User: How does this starting nanobody sit on its target, a YcfA family protein from an Anaerolineae bacterium?

Target sequence: MRWKNIKARDLQILIGKLDLKDGKNRSAPHRKYWYYLDGKKHHRITLPNIHGGSGSISTGFLQKIRNQLSVTNPQFIDLINCPLSAKEYEKIIRNK

Starting design: EVQLVESGGGLVQAGGSLRLSCVASGITISDSAMAWYRQPPGNERDWVATILDDRKFYADSVKGRFTVSRDNAKNTLYLQMNSLEPEDTATYYCWDALRNIWGQGTLVTVSS

The two are predicted to dock like this:
Amino acid sequence: MRWKNIKARDLQILIGKLDLKDGKNRSAPHRKYWYYLDGKKHHRITLPNIHGGSGSISTGFLQKIRNQLSVTNPQFIDLINCPLSAKEYEKIIRNK
Amino acid sequence: EVQLVESGGGLVQAGGSLRLSCVASGITISDSAMAWYRQPPGNERDWVATILDDRKFYADSVKGRFTVSRDNAKNTLYLQMNSLEPEDTATYYCWDALRNIWGQGTLVTVSS
Repeated sequence: MRWKNIKARDLQILIGKLDLKDGKNRSAPHRKYWYYLDGKKHHRITLPNIHGGSGSISTGFLQKIRNQLSVTNPQFIDLINCPLSAKEYEKIIRNK
Repeated sequence: EVQLVESGGGLVQAGGSLRLSCVASGITISDSAMAWYRQPPGNERDWVATILDDRKFYADSVKGRFTVSRDNAKNTLYLQMNSLEPEDTATYYCWDALRNIWGQGTLVTVSS
């Protein structure tokens, strides 16, 4: 899948797969989430509002999300399209 | 109470077909990306298929054989499995991505 086909609603896959926790600081249009490792906040991920979003996401915003996730372009696509598992993501993070 | 309940598993011969169902209660699945995963005996849980709106995605190992669908009026997710192979033997789980909720699973055994 090319990046241009990724929609805001697709990013719910990241929230569920990586068990991201909402930071409670709700700023429209963006929301902050935390990835937890070993029960501790590890890093923050900023996502668009996925509940109202049938809209496109800019390539720049997608690149920022990918950078926050610390993954390559193919890994980012595989997280959203599901082949890359939560366990595989954890291994990526632990190797950094 | 929010629940996802899978059904339709069983024993089937290689080359056969099964249709799995996942009925949701306490939530409306049309809001969510919904997916099927499977856990072969003694192995990790593997992704099988996802449906989000009109878009469907499949693992390479099941493309052309499995079809994910849903009926929003019945609040039900389906997995049609054709041309089953022994390596498809697993417990199949339904997943609601938005809410990170799993069903309890339904066992599929494919005999040669």

Advisor: Structures and binding effects here all come from computation, not experiment. Numbering is sequential along each chain, not an antibody scheme.

The binder's CDR loops gather around a target helix. CDR1 meets Arg9, Gln12 and Ile13 there, CDR2 forms salt bridges to Arg9 and Asp10, and CDR3 covers Gln12, Ile13, Gly16 and Lys17. Nearby, the binder's framework Trp47 rests on target Asn81, Cys82 and Pro83, and its Glu44 pairs with target Lys87. This design is our template until a mutant outranks it.

User: Binder Asp31 in CDR1 makes a backbone hydrogen bond to target Arg9, and Asn100 in CDR3 lies against target Gly16. Is predicted binding lower or higher after D31R and N100T?

Advisor: Much lower, with no reliable pose. Arginine may crowd target Arg9, or branched threonine may fit poorly beside Gly16, but the effects cannot be separated.

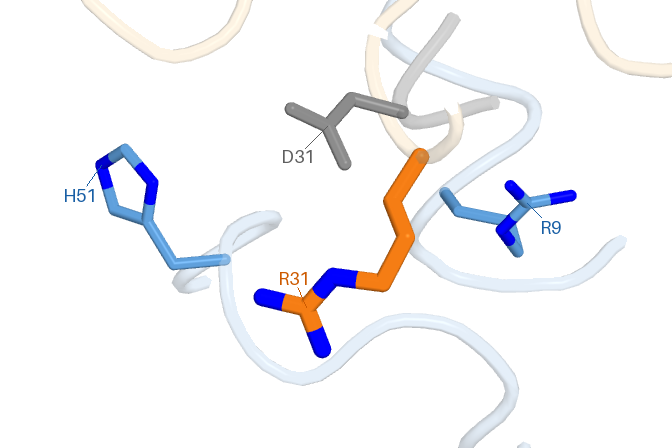
D31R near target Arg9 and His51, with the old side chain gray, the new one orange and target residues blue. Each close-up shows one of several predicted models, with close polar atoms joined by dashes; some don't hold up in repeat predictions, and the text doesn't count them.

User: Leu98 in CDR3 touches target Gln12 and His51. Does L98K sacrifice binding strength?

Advisor: Yes, predicted strength drops, and the binder's placement becomes uncertain. A charged, flexible lysine may suit this spot less than a nonpolar side chain.

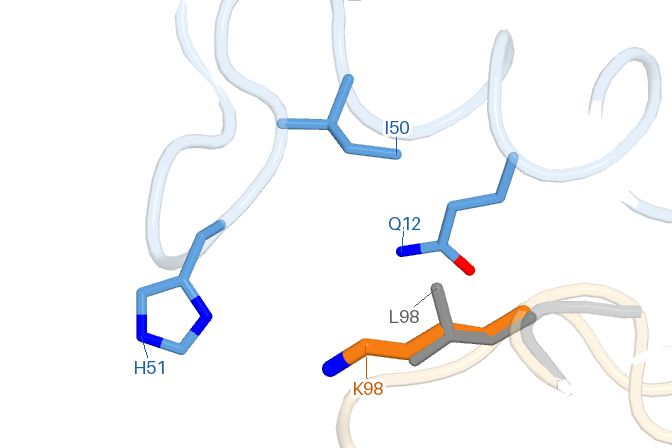
L98K beside target Gln12, Ile50 and His51.

User: Leu52 in CDR2 leans on target Asp10. Where does L52F with L98S land relative to the template?

Advisor: Far below it in the predictions, without a trustworthy pose. Phenylalanine may be too bulky, while serine gives up nonpolar surface against target Gln12. Either could be responsible.

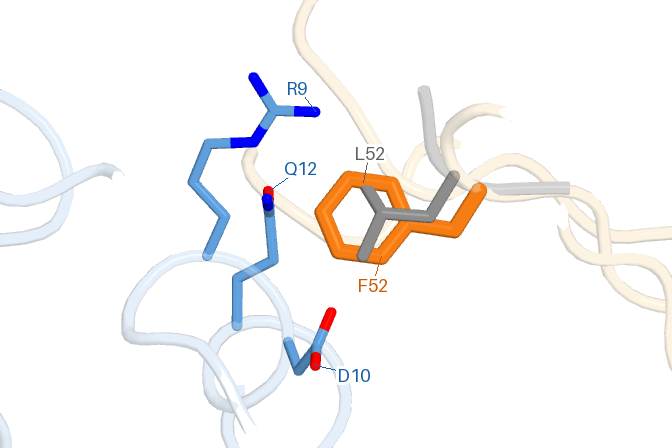
L52F beside target Arg9, Asp10 and Gln12.

User: Ala33 in CDR1 contacts target Gln12 and Ile13, and Trp95 in CDR3 covers target Gly16 and Lys17. Should a mutant with A33K, L52Q and W95T bind worse than the template?

Advisor: Yes, it is predicted to bind far worse, and no clear pose emerges. Pushing lysine into alanine's small space while stripping away two hydrophobic side chains plausibly spoils the fit to the helix.

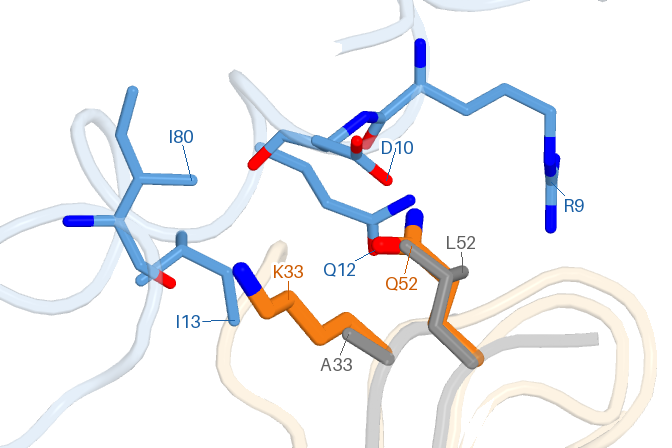
A33K and L52Q laid onto the template's pose, near target Arg9, Asp10, Gln12, Ile13 and Ile80.

User: Ser30 in CDR1 only grazes target Arg9. Would I regret ordering S30W?

Advisor: Not really; predicted binding is about unchanged. Tryptophan also just brushes Arg9, so its bulk probably lies outside the interface. Contact with target Ile13 passes from binder Ala33 to Trp95. We keep the template.

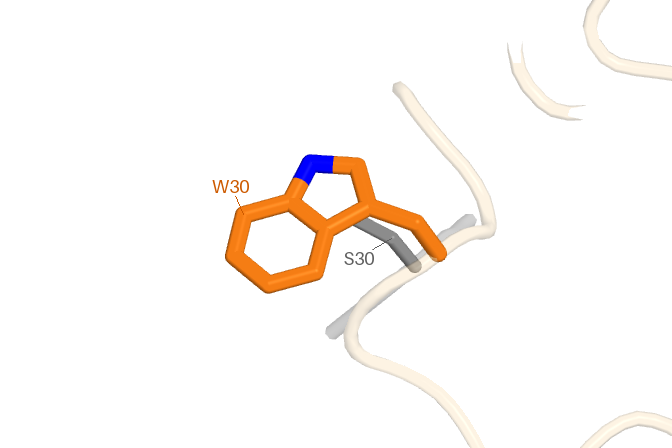
S30W, with no target residue close enough to be drawn.

User: Thr50 in CDR2 rests on target Cys82, and Ala97 in CDR3 on target Ile13. Is predicted binding lower or higher after T50R, A97R and N100Q?

Advisor: Far lower, and the complex has no dependable arrangement. Two long, charged arginines may not fit where small residues meet nonpolar surface, though the glutamine could contribute too.

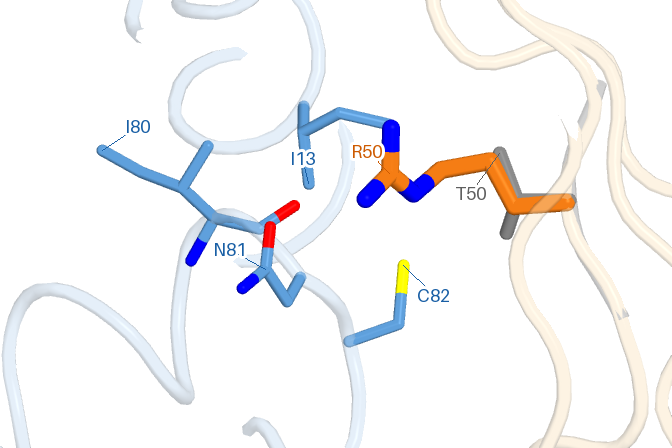
T50R laid onto the template's pose, near target Ile13, Ile80, Asn81 and Cys82.

User: Does N100Q alone, at the contact with target Gly16, sacrifice strength?

Advisor: Yes, modelled binding weakens and the pose is doubtful. Glutamine keeps the amide but adds a carbon, which suggests that reach matters here.

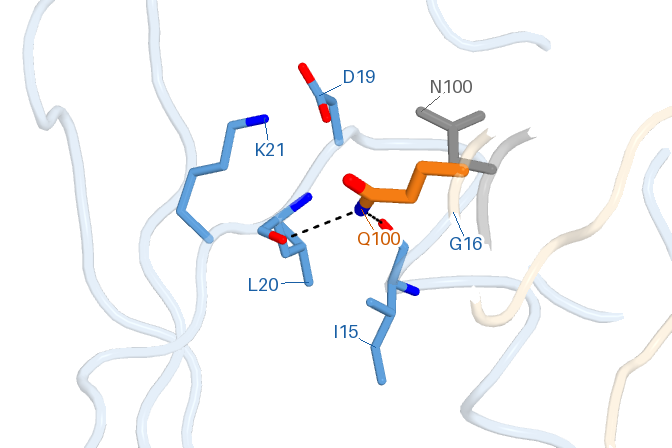
N100Q near target Ile15, Gly16, Asp19 and Lys21.

User: Where does A33S with T50Q land? The old residues touch target Gln12, Ile13 and Cys82.

Advisor: On par, by prediction, so the template stays. Ser33 keeps the backbone hydrogen bond to target Gln12, while Gln50 bonds to Gln12's backbone and touches Ile13. The binder shifts, bringing its Tyr37 and Trp47 to target Gly16 but breaking the salt bridge to target Lys87. Gains and losses seem to cancel.

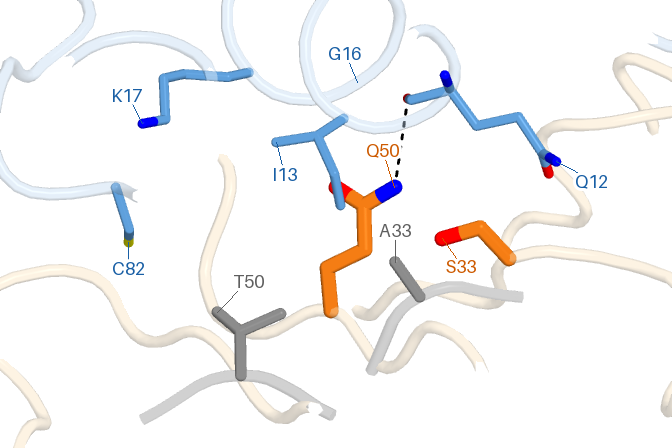
A33S and T50Q near target Gln12, Ile13, Gly16 and Cys82.

User: Ser32 in CDR1 skims target Arg9 and Gln12, while in CDR2 Leu52 touches target Asp10 and Arg55 forms a salt bridge with it. Should S32P, L52V and R55S bind worse?

Advisor: Yes, much worse in the model, with no settled pose. Serine cannot supply that salt bridge, valine has less reach, and proline may distort CDR1. Their individual shares are unknown.

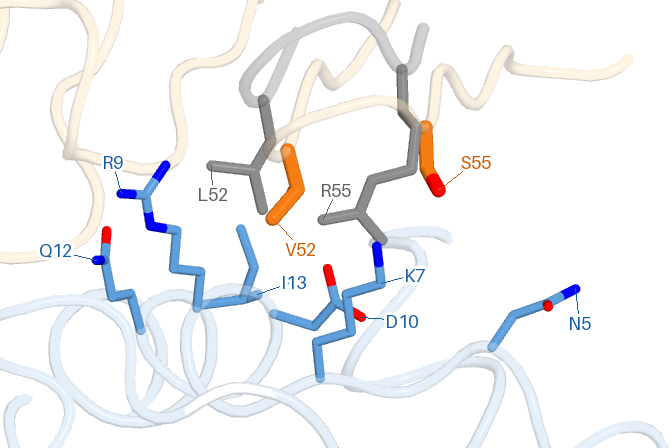
L52V and R55S near target Asn5, Lys7, Asp10 and Ile13.

User: Back at Asp31 and its backbone bond to target Arg9, is D31H something I'd regret ordering?

Advisor: No, predicted binding improves greatly, and this becomes the template. His31 lies against Arg9, hydrogen-bonds to it, and makes a backbone bond to target Gln12. Elsewhere, binder Thr50 bonds to the backbone of target Asn81 and Leu52 reaches target Ile13, although Asp53 nears the like-charged target Asp10. The ring probably offers Arg9 a broader surface and helps seat the neighboring loop.

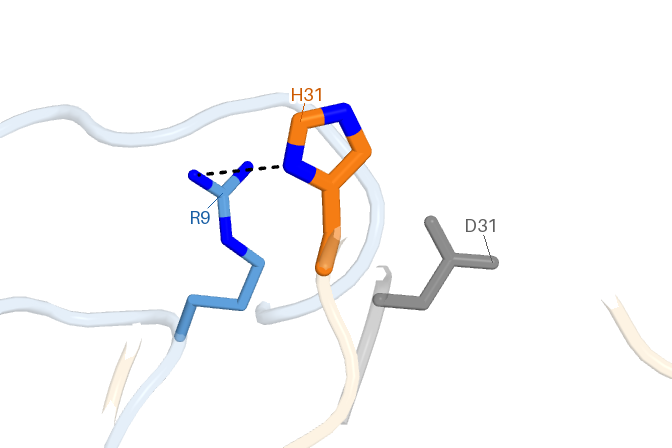
D31H beside target Arg9, with the old binder laid onto the new pose.

User: Leu98 now touches target Gln12 and Ile15. Is predicted binding lower or higher after H31K and L98P?

Advisor: Higher, so both replacements enter the template. Lys31 keeps the packing on target Arg9 and the backbone bond to Gln12, but swaps the hydrogen bond to Arg9 for a nearby like charge. Pro98 touches only Gln12, which binder Ala33 stops packing against. These contacts do not explain the gain; proline may stiffen CDR3, but neither replacement is isolated.

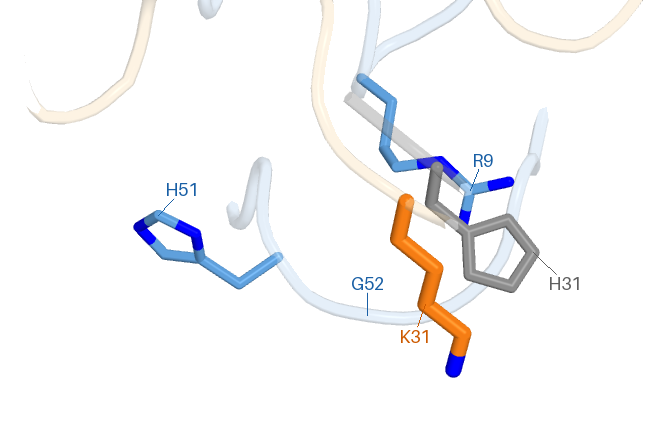
H31K near target Arg9, His51 and Gly52.

User: Thr50 bonds to the backbone of target Asn81 and touches Cys82. Does T50V sacrifice strength?

Advisor: Yes, predicted strength falls sharply. Valine keeps the Cys82 contact but has no hydroxyl for Asn81. The pose shifts, and binder Lys31 and Asn100 lose their bonds to target Gln12 and Gly16. In this template, the hydroxyl seems to steady the whole arrangement.

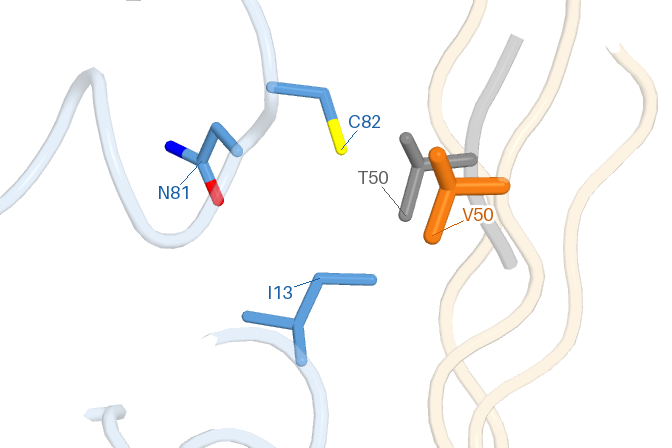
T50V near target Ile13, Asn81 and Cys82.

User: Asp53 in CDR2 pairs with target Arg9 and sits close to Asp10. Where does T50V plus D53E land?

Advisor: Far below the template in predicted binding. Glu53 keeps the salt bridge and avoids Asp10, but the same hydrogen bonds disappear, and binder Leu52 leaves target Ile13. The longer acid apparently cannot compensate here.

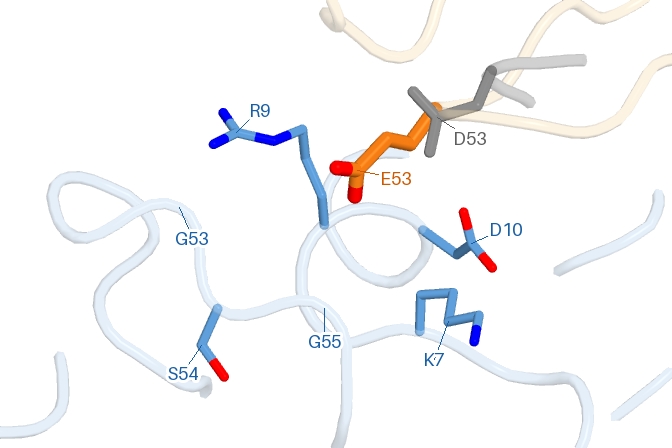
D53E near target Lys7, Arg9, Asp10 and Ser54.

User: Lys31 lies along target Arg9, and Phe57 in CDR2 rests on target Asn81. Should K31G with F57L bind worse?

Advisor: Yes, it is expected to bind worse. Gly31 keeps the backbone bond to target Gln12 but has no side chain to cover Arg9. Leu57 still touches Asn81, although binder Thr50 loses its bond there. The missing Arg9 contact is a plausible cause, though not an isolated one.

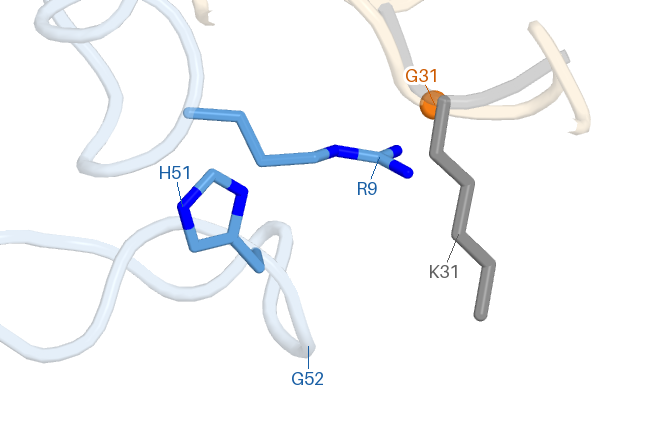
K31G near target Arg9, His51 and Gly52.

User: Binder Leu52 touches target Asp10 and Ile13, Asp53 pairs with Arg9, and Arg55 holds Asp10 and the backbone of Asn5. Would I regret ordering L52K, D53I and R55Y?

Advisor: Probably; predicted binding gets far worse, with no credible pose. Both of these salt-bridging residues are gone and a charge now faces Ile13, which likely undoes CDR2's match to the helix.

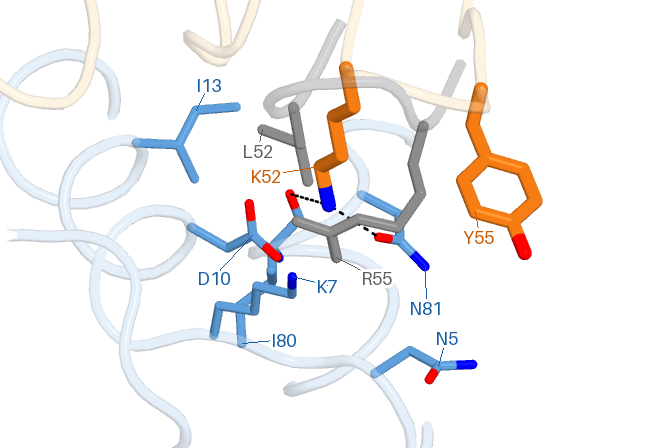
L52K and R55Y near target Asn5, Lys7, Asp10, Ile13 and Asn81.

User: Ser32 only skirts target Gln12. Is predicted binding lower or higher after S32N, L52Q and R55L?

Advisor: Much lower, and the placement is again unreliable. Position 52 turns polar beside target Ile13, while 55 turns nonpolar beside target Asp10. That reversal is a likely problem, although Asn32's part is unknown.

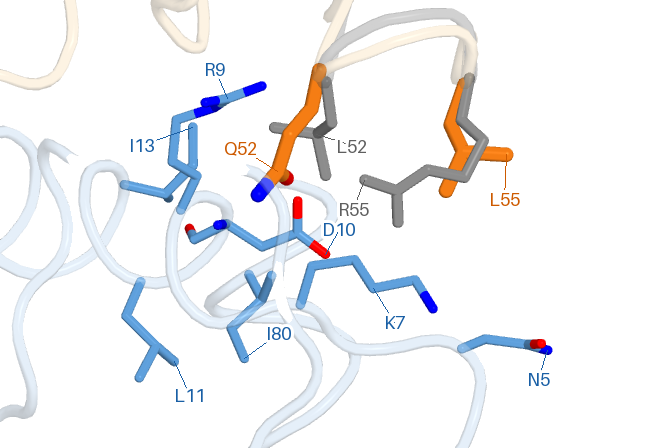
L52Q and R55L laid onto the template's pose, near target Asn5, Lys7, Asp10 and Ile13.

User: Thr50 and Phe57 both meet target Asn81, and Asp53 pairs with target Arg9. Does combining T50V, D53E and F57L sacrifice strength?

Advisor: No, predicted strength improves, and all three join the template. Val50 touches target Cys82 and Leu57 touches Asn81. Glu53 leaves Arg9 to lie against target Lys7, with a hydrogen bond to Ser54 and a backbone bond to Asp10, despite their like charges. Binder Asp54 gains a salt bridge to Lys7, while Arg55 packs against target Asn5 and bonds to Asn81.

Only F57L separates this from the much weaker predicted T50V and D53E pair. Perhaps the smaller leucine lets CDR2 settle differently, with new polar contacts making up for threonine's hydroxyl.

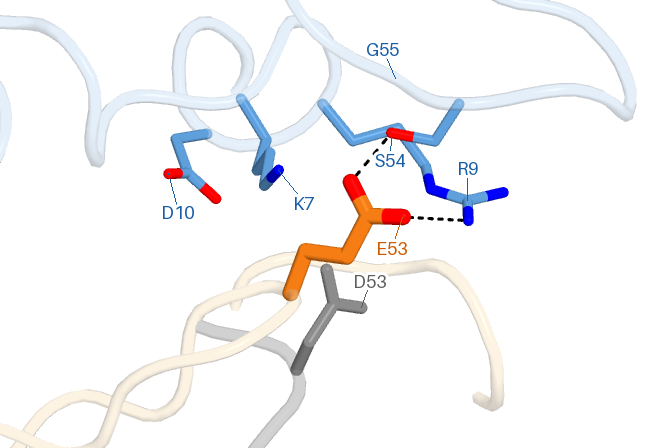
D53E near target Lys7, Arg9, Asp10, Ser54 and Gly55.

User: Ala97 now touches target Gln12 and Ile13, with a backbone-to-backbone bond to Gly16. Where does A97L land together with R55T, at the arginine linking target Asn5, Asp10 and Asn81?

Advisor: Far below the template by prediction, with no convincing pose. Threonine is too short to span that network, and leucine may push CDR3 off the helix. Either might be enough.

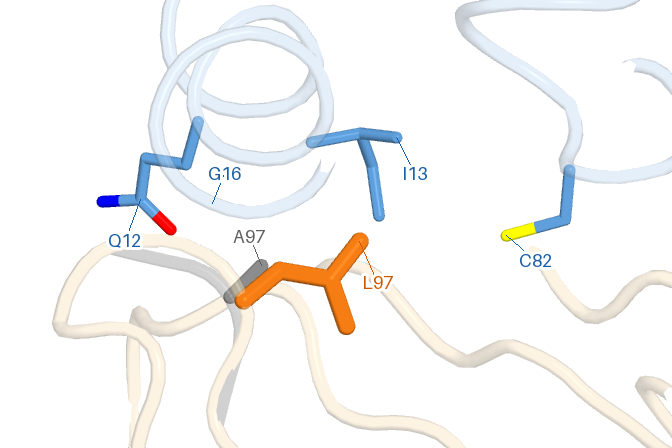
A97L laid onto the template's pose, near target Gln12, Ile13, Gly16 and Cys82.

User: Leu57 rests on target Asn81, and Pro98 on target Gln12. Should L57G with P98L bind worse?

Advisor: Yes, far worse in the model. Gly57 makes no lasting contact. Leu98 touches target Gln12 and His51 and adds a backbone bond to Gln12, and binder Glu44 meets target Lys87. However, binder Lys31, Leu52 and Glu53 lose their packing on target Arg9, Ile13 and Lys7, respectively. Both replacements may loosen their loops, outweighing the new contacts.

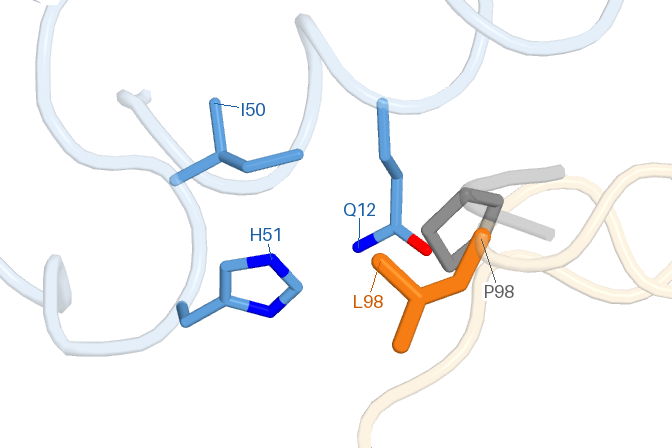
P98L near target Gln12, Ile50 and His51.

User: Which design is best overall, and what does this target want?

Advisor: The best carries D31K, T50V, D53E, F57L and L98P. It is predicted to bind far better than the starting design, with a confidently modelled interface.

Final design: EVQLVESGGGLVQAGGSLRLSCVASGITISKSAMAWYRQPPGNERDWVAVILEDRKLYADSVKGRFTVSRDNAKNTLYLQMNSLEPEDTATYYCWDAPRNIWGQGTLVTVSS

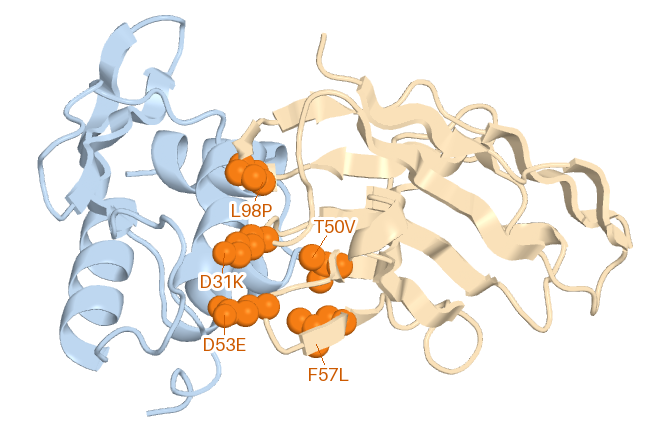
The final complex, with the target pale blue, the binder pale orange and side chains that differ from the start as orange spheres.

The predictions favor close coverage of the target helix from Arg9 to Lys17. On the binder, that means histidine or lysine at 31 lying along target Arg9, small residues at 33 and 97, and hydrophobic Leu52 and Trp95 around target Ile13. Asn100 bonds to target Gly16 and Asp19, with Pro98 against Gln12.

They also favor a polar network from CDR2: Glu53 and Asp54 toward target Lys7, and Arg55 toward target Asp10, Asn5 and Asn81. Binder Trp47, Val50 and Leu57 cover the target's Asn81 to Pro83 patch, but valine is favored only alongside Glu53 and Leu57.

The replacements to avoid are lysine at 98, glutamine at 100, and valine at 50 on its own, while bulk at 30 brings no predicted gain. Every mutant replacing Leu52, Arg55, Trp95 or Ala97 has much weaker predicted binding, though always with other replacements present, so those four are best retained without assuming each is essential.